Side-chain replacements in a minibinder against a bacterial DUF1820 domain-containing protein

The target was a DUF1820 domain-containing protein from bacteria, possibly one domain of it.

Target sequence: MSLKKTYKVIFYNNEDIYEIYASHVYPSELYGFIEVEQLLFGEKSQLLVDPSEERLKNEFTGVKRTYIPMNAIVRIDEVEQEGTPKISGSRSSVASFPSGGRPDKS

Starting binder sequence: HDHYGKKYKIIDIKLRKGLLKNHYTVTFRLKDEDGEISNLYIDVYTKTTNPDEIIRIGRVSAEEFIKELEQ

Folding the sequences together gives this model.
Amino acid sequence: MSLKKTYKVIFYNNEDIYEIYASHVYPSELYGFIEVEQLLFGEKSQLLVDPSEERLKNEFTGVKRTYIPMNAIVRIDEVEQEGTPKISGSRSSVASFPSGGRPDKS
Amino acid sequence: HDHYGKKYKIIDIKLRKGLLKNHYTVTFRLKDEDGEISNLYIDVYTKTTNPDEIIRIGRVSAEEFIKELEQ
Repeated sequence: MSLKKTYKVIFYNNEDIYEIYASHVYPSELYGFIEVEQLLFGEKSQLLVDPSEERLKNEFTGVKRTYIPMNAIVRIDEVEQEGTPKISGSRSSVASFPSGGRPDKS
Repeated sequence: HDHYGKKYKIIDIKLRKGLLKNHYTVTFRLKDEDGEISNLYIDVYTKTTNPDEIIRIGRVSAEEFIKELEQ
């Protein structure tokens, strides 16, 4: 009876691939962006500290709304249950190194 | 949605170097007049490596975006 939609949003953020879960995802009226609201960081994840989930929580704590460029979106899936938010992707499958956010090259 | 027509200001800027050459992500943290926080991700494609220039390029896009939100 209570139908709650859960979306898995996968997008690039610099060297990383972000996987987040949210209950509200829709195209922004501002062309070229996706709006993501009501991010889901489940209570289950608090039982086990996952460093990538913790970094995601820190980035999104207190954030009501996030605007993501469509060009950064890998995919958006409607899913039955929220999973564990994580940072993964190109760094884990490529011998590349996270820059740490310092612009000290080129 | 009812978040349009509010005033916003940029309260934080973070520059991240992308994996691809000449690609950067600039994250703008916005605060509206009601105190609600939003994150705005802006992709910047540029050959410059000067962080101040990259942020300036991204800020132009972010300010255009904010102008549209404030309408």

All structures and outcomes described here are computer predictions, and none has been checked in the laboratory.

Trial 1. Two binder strand residues were replaced, Arg16→Glu and Leu40→Glu. Arg16 had rested against the target's Asn14, and Leu40 against its Phe33 and Tyr67. The predicted effect was strongly negative, and the starting sequence remained the working design. No reliable bound arrangement emerged. Pressing a carboxylate against two aromatic rings was plausibly costly, though the trial did not separate the replacements.

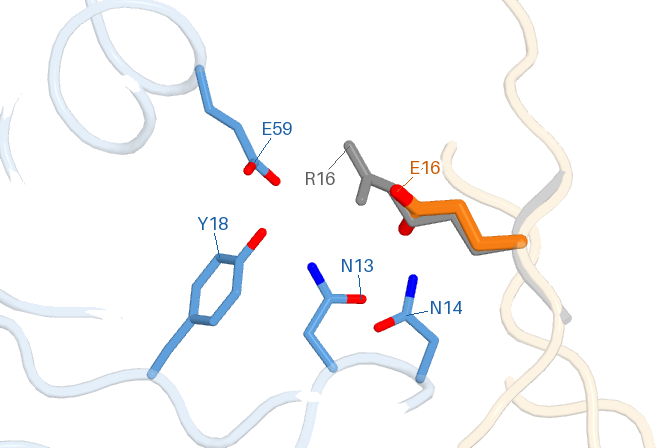
Arg16→Glu laid onto the earlier design's pose near target Asn13, Asn14, Tyr18 and Glu59, with the old side chain gray, the new one orange and the target's residues blue. The close-ups each come from a single predicted structure, whose polar contacts are dashed; a bond that most other predictions lack is treated as absent in the text.

Trial 2. Arg16→Ile was paired with Arg29→His. The first arginine had contacted target Asn14, while the second, on the next binder strand, had hydrogen-bonded to the backbone of target Glu59. The pair was expected to hurt and was dropped. Ile16 bonded to Asn14 through its backbone, but His29 only grazed Glu59, and binder Asn39 also lost its bond to that residue. Histidine may have been too short to stand in for arginine.

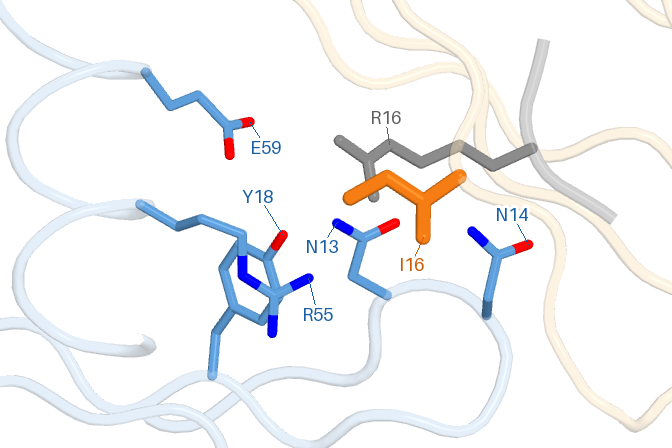
Arg16→Ile, with target Asn13, Asn14, Tyr18, Arg55 and Glu59.

Trial 3. Next came Ile37→Ala and Phe65→Leu. On the binder's third strand, Ile37 had lain against target Val63 and paired backbones with Lys64. Phe65, in the binder's helix, had touched target Leu30, Phe33 and Tyr67. Together they were expected to hurt badly, and the complex could not be modelled with confidence. Both removed nonpolar bulk, but either or both could have been responsible.

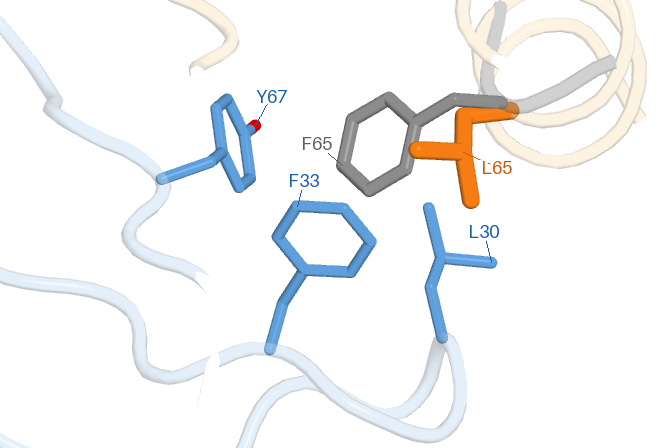
Phe65→Leu laid onto the earlier design's pose, with target Leu30, Phe33 and Tyr67.

Trial 4. Arg16→Glu was tried alone, reversing the charge of the binder residue that lay against target Asn14. Its predicted effect was negative. Glu16 still touched Asn14, so the likely trouble was electrostatic, since the target's next two residues, Glu15 and Asp16, were acidic too. The loss was milder than in trial 1, implying that Leu40→Glu had added harm there.

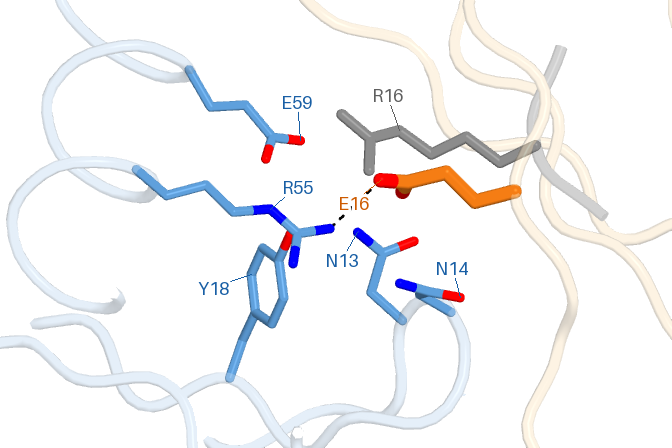
Arg16→Glu, with target Asn13, Asn14, Tyr18, Arg55 and Glu59.

Trial 5. Arg16→Tyr and Glu68→Tyr put aromatic rings where the binder had met target Asn14 and, from its helix, target Leu30. The predicted effect was large and negative. With no dependable pose to inspect, the cause stayed uncertain, though crowding by either ring or the lost charge at position 16 might have contributed.

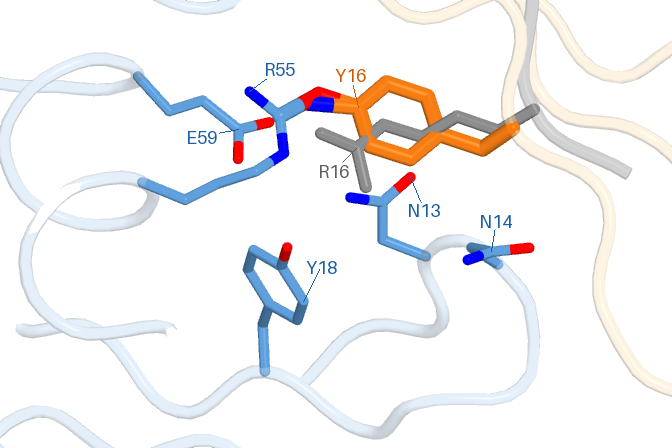
Arg16→Tyr, with target Asn13, Asn14, Tyr18, Arg55 and Glu59.

Trial 6. Arg16→Lys, beside target Asn14, was combined with Asn39→Val. In the binder's third strand, Asn39 had touched target Val63 and Thr66, bonded to the backbone of Glu59, and paired backbones with Arg65 and Tyr67. The combination was expected to help and became the working design. Lys16 stayed against Asn14, and Val39 kept all of the asparagine's contacts except the Glu59 bond. Binder Thr25 gained two hydrogen bonds to Asn14, while binder Tyr41 lost one to Glu59. Lysine preserved the positive charge, and valine's branched, nonpolar side chain probably suited both the strand and the neighboring Val63, but neither could be credited alone.

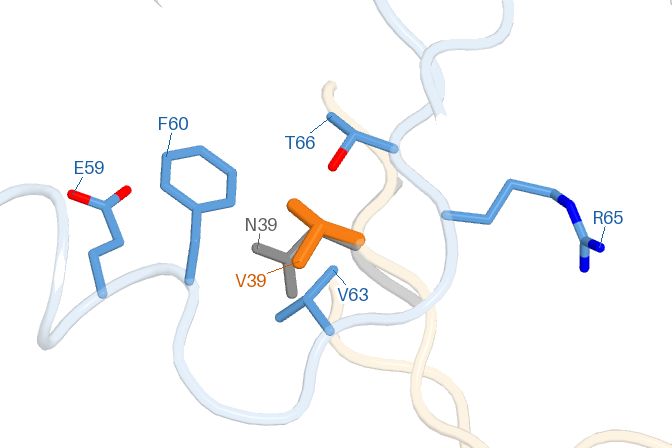
Asn39→Val, with target Glu59, Phe60, Val63, Arg65 and Thr66.

Trial 7. The replacements were Leu19→Ala, in a binder loop that had leaned on target Tyr12, Asn14 and Glu15, and Glu68→Met, next to target Leu30. They were expected to hurt, so neither was kept. Met68 still reached Leu30, but Ala19 offered only a backbone hydrogen bond to Glu15, and binder Thr25 lost both bonds to Asn14. The leucine may have helped seat this side of the binder.

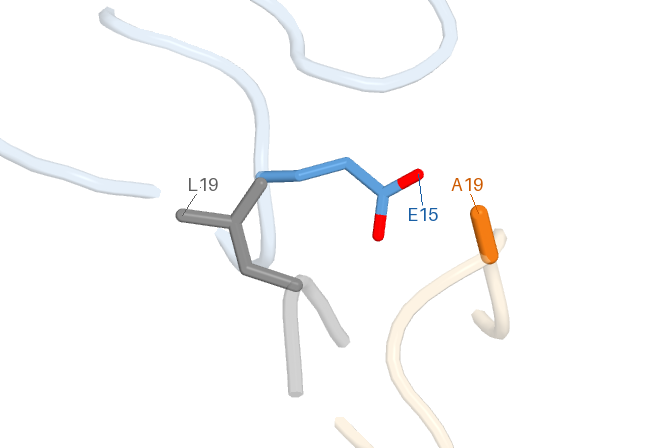
Leu19→Ala near target Glu15, with the old binder laid onto the new pose.

Trial 8. Leu19→Ile, at the same contact with target Tyr12, Asn14 and Glu15, came with Tyr41→Asp. Binder Tyr41 had nestled among target Phe11, Asn13, Thr66, Ile68 and Pro69 while pairing backbones with Tyr67. Here the predicted effect was strongly negative. Asp41 retained only the backbone pairing and Pro69, and Ile19 touched target Arg91 instead of the leucine's partners. Binder Val39 gained a backbone bond to Thr66, but binder His1, His3 and Thr25 each lost an interaction. Trading a large ring for a small charged group in a partly nonpolar site was a likely cause, though not an isolated one.

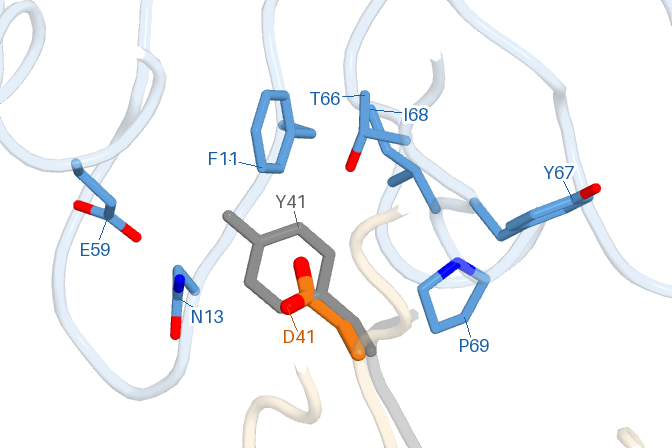
Tyr41→Asp, with target Phe11, Asn13, Glu59, Thr66, Tyr67, Ile68 and Pro69.

Trial 9. Tyr24→Leu altered a binder strand residue that had only brushed target Asn14, and Glu36→Lys altered one that had formed a salt bridge with target Lys64. The pair was expected to hurt severely, and no trustworthy complex was obtained. Two lysines would tend to repel each other, although losing Tyr24 might also have disturbed the binder's own fold.

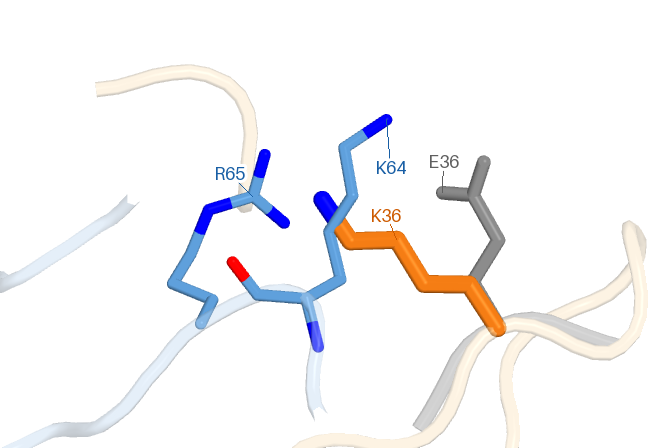
Glu36→Lys laid onto the earlier design's pose, with target Lys64 and Arg65.

Trial 10. Leu40→Trp alone enlarged the binder side chain that had sat against target Phe33 and Tyr67. A large negative effect was predicted, and the binder found no convincing position on the target. Tryptophan was probably too bulky. Taken with the earlier glutamate, this suggested a site needing both nonpolar character and moderate size.

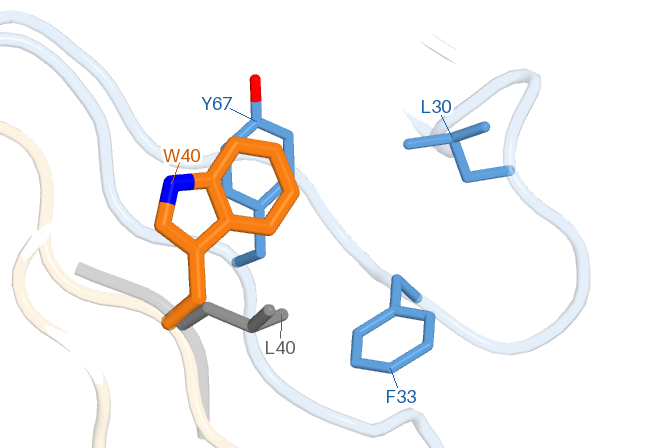
Leu40→Trp laid onto the earlier design's pose, with target Leu30, Phe33 and Tyr67.

Trial 11. Asp52→Lys and Phe65→Leu both fell in the binder's helix. Asp52 had made no lasting target contact, whereas Phe65 had touched target Leu30, Phe33 and Tyr67. The predicted effect was positive, and both entered the working design. Lys52 stayed clear of the target, and Leu65 kept Leu30 and Phe33 but not Tyr67. Binder Gly18 gained a backbone bond to Asn14 and binder Tyr41 regained its bond to Glu59, while binder Tyr4 left Leu30 and Thr25 lost one bond to Asn14. These shifts did not reveal which replacement helped. Leucine was evidently tolerated here, however, which cast suspicion on Ile37→Ala in trial 3.

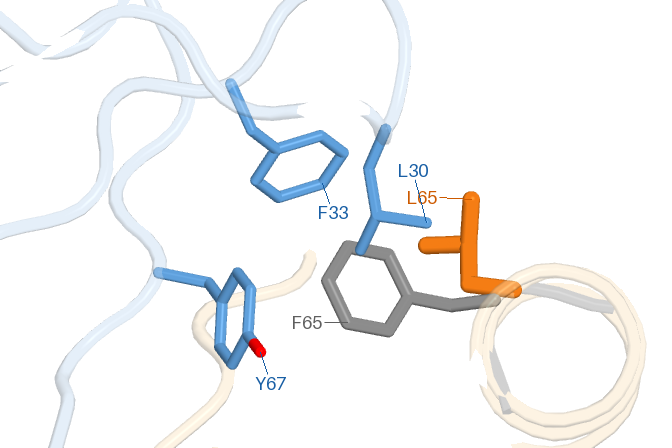
Phe65→Leu, with target Leu30, Phe33 and Tyr67.

Trial 12. Lys16→Leu replaced a binder residue that by then both touched target Asn14 and formed a salt bridge with target Asp16. It was expected to hurt. Leu16 merely skimmed Asn13 and Asn14, and the salt bridge was gone. Like the earlier glutamate, isoleucine and tyrosine variants, it pointed to a preference for a long, positively charged side chain.

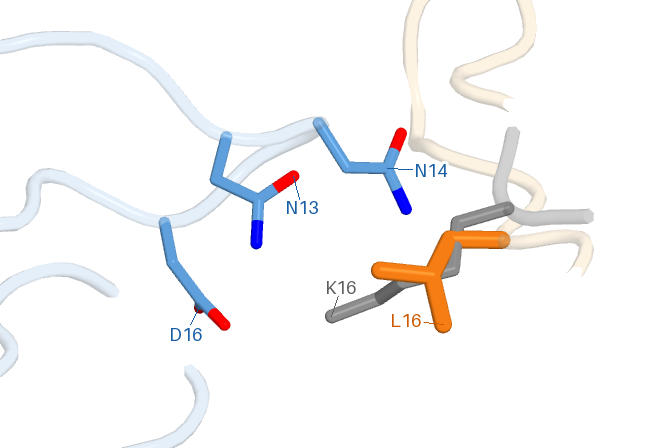
Lys16→Leu, with target Asn13, Asn14 and Asp16.

Trial 13. Leu20→Pro changed a binder loop residue that had no consistent contact with the target. This replacement was expected to help, and it joined the working design. Pro20 made no regular contact either, so the interface did not explain the gain. Proline restricts the backbone and may have steadied the loop in a useful shape.

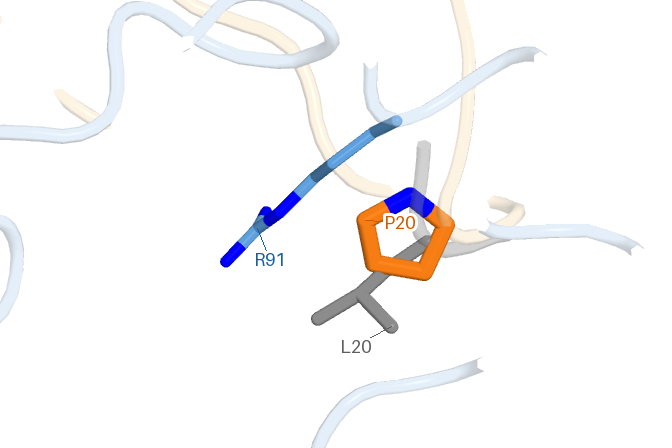
Leu20→Pro near target Arg91, with the old binder laid onto the new pose.

Trial 14. His23→Ala shortened a residue on the binder's second strand whose backbone had hydrogen-bonded to target Asn14. The predicted effect was negative. Ala23 no longer engaged the target reliably, and binder Lys16 stopped resting against target Asp16. Because alanine could in principle make the same backbone bond, the histidine probably helped by holding the local structure in place.

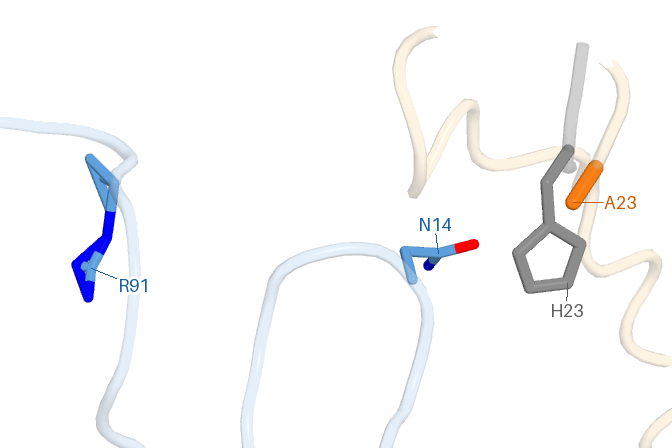
His23→Ala, with target Asn14 and Arg91.

Trial 15. Tyr41→Ser was tried with Glu68→Leu. Binder Tyr41 had contacted target Phe11, Asn13, Thr66, Ile68 and Pro69, bonded to Glu59 and paired backbones with Tyr67, and binder Glu68 had touched target Leu30. The two were expected to hurt greatly. Leu68 kept its contact, but Ser41 held only Pro69 and the backbone pairing. Binder Lys16, His23 and Thr25 also lost interactions with target Asp16 or Asn14. The resemblance to trial 8 suggested that the missing ring mattered, whether its substitute was charged or neutral.

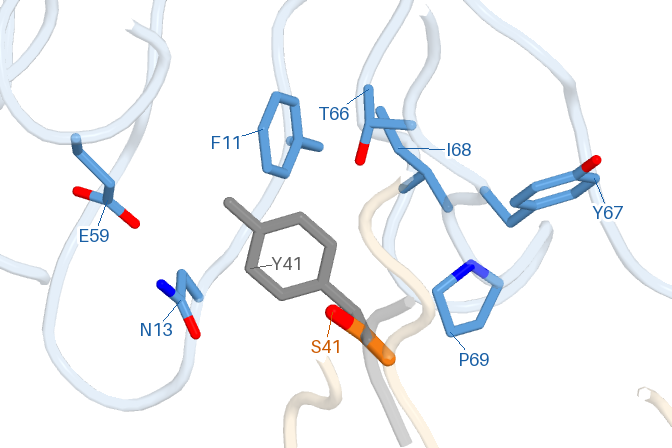
Tyr41→Ser, with target Phe11, Asn13, Glu59, Thr66, Tyr67, Ile68 and Pro69.

Trial 16. Asp43→Asn removed a charge from a binder strand residue that had just grazed target Pro69. The predicted effect was essentially neutral, and the working design stood. Asn43 made only glancing contact with target Pro69, Asn71 and Ala72, apparently too peripheral for the charge to matter.

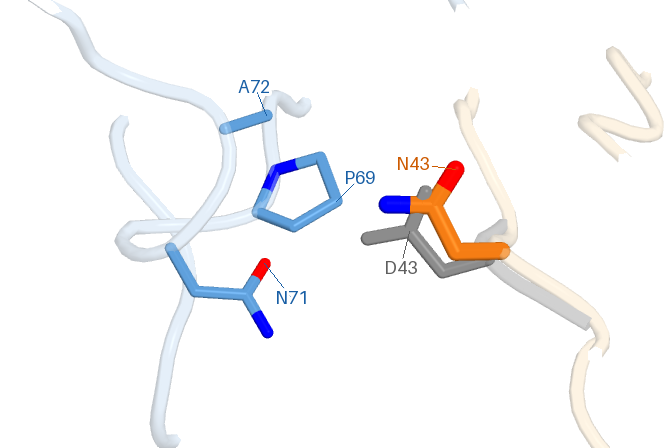
Asp43→Asn, with target Pro69, Asn71 and Ala72.

Trial 17. Asp43→Asn, at the same faint contact with target Pro69, was joined by Lys47→Asp in a binder loop that had no stable target contact. The pair was expected to make little difference and was not adopted. Asn43 again skimmed Pro69, Asn71 and Ala72, and Asp47 stayed away from the target, which probably explained why reversing that charge was tolerated.

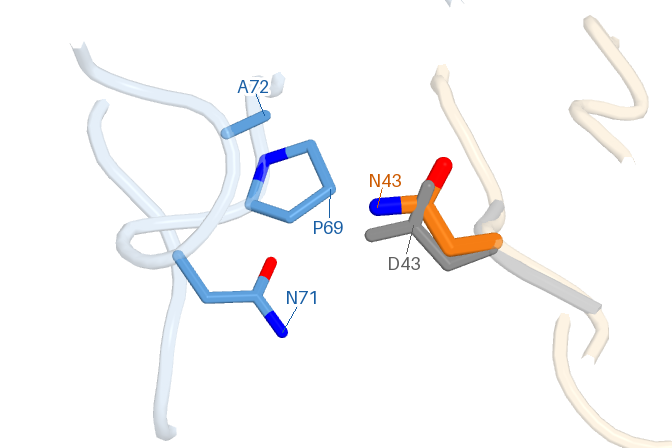
Asp43→Asn in the two-replacement variant, with target Pro69, Asn71 and Ala72.

The best design overall was the one from trial 13, carrying Arg16→Lys, Leu20→Pro, Asn39→Val, Asp52→Lys and Phe65→Leu. It was predicted to be far better than the starting binder, with a confidently modelled interface.

Final binder sequence: HDHYGKKYKIIDIKLKKGLPKNHYTVTFRLKDEDGEISVLYIDVYTKTTNPKEIIRIGRVSAEELIKELEQ

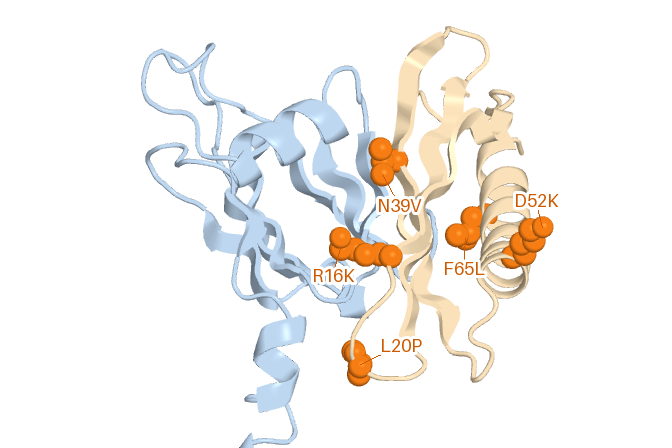
The whole final complex, with the target pale blue, the binder pale orange and the side chains that differ from the start as orange spheres.

Against this target, the predictions favor a binder strand that pairs backbones with target Lys64, Arg65 and Tyr67 through positions 37, 39 and 41. Along it they favor branched nonpolar residues at 37 and 39 beside target Val63, leucine at 40 against target Phe33 and Tyr67, and tyrosine at 41 to cover the patch around target Phe11 and Ile68 while bonding to Glu59. In the helix, binder Leu65 and Leu69 supply nonpolar cover near target Leu30.

Around the polar rim, the predictions favor lysine at binder position 16 facing target Asp16, binder His23 and Thr25 at target Asn14, and proline at 20 in the loop between them. Binder Leu19, Arg29 and Glu36 also appear worth keeping, although each was changed only alongside another residue. The changes to avoid are an acidic or nonpolar residue at 16, a charged or oversized one at 40, alanine at 23 and, on the evidence of paired replacements, small side chains at 37 or 41 and a positive charge opposite target Lys64.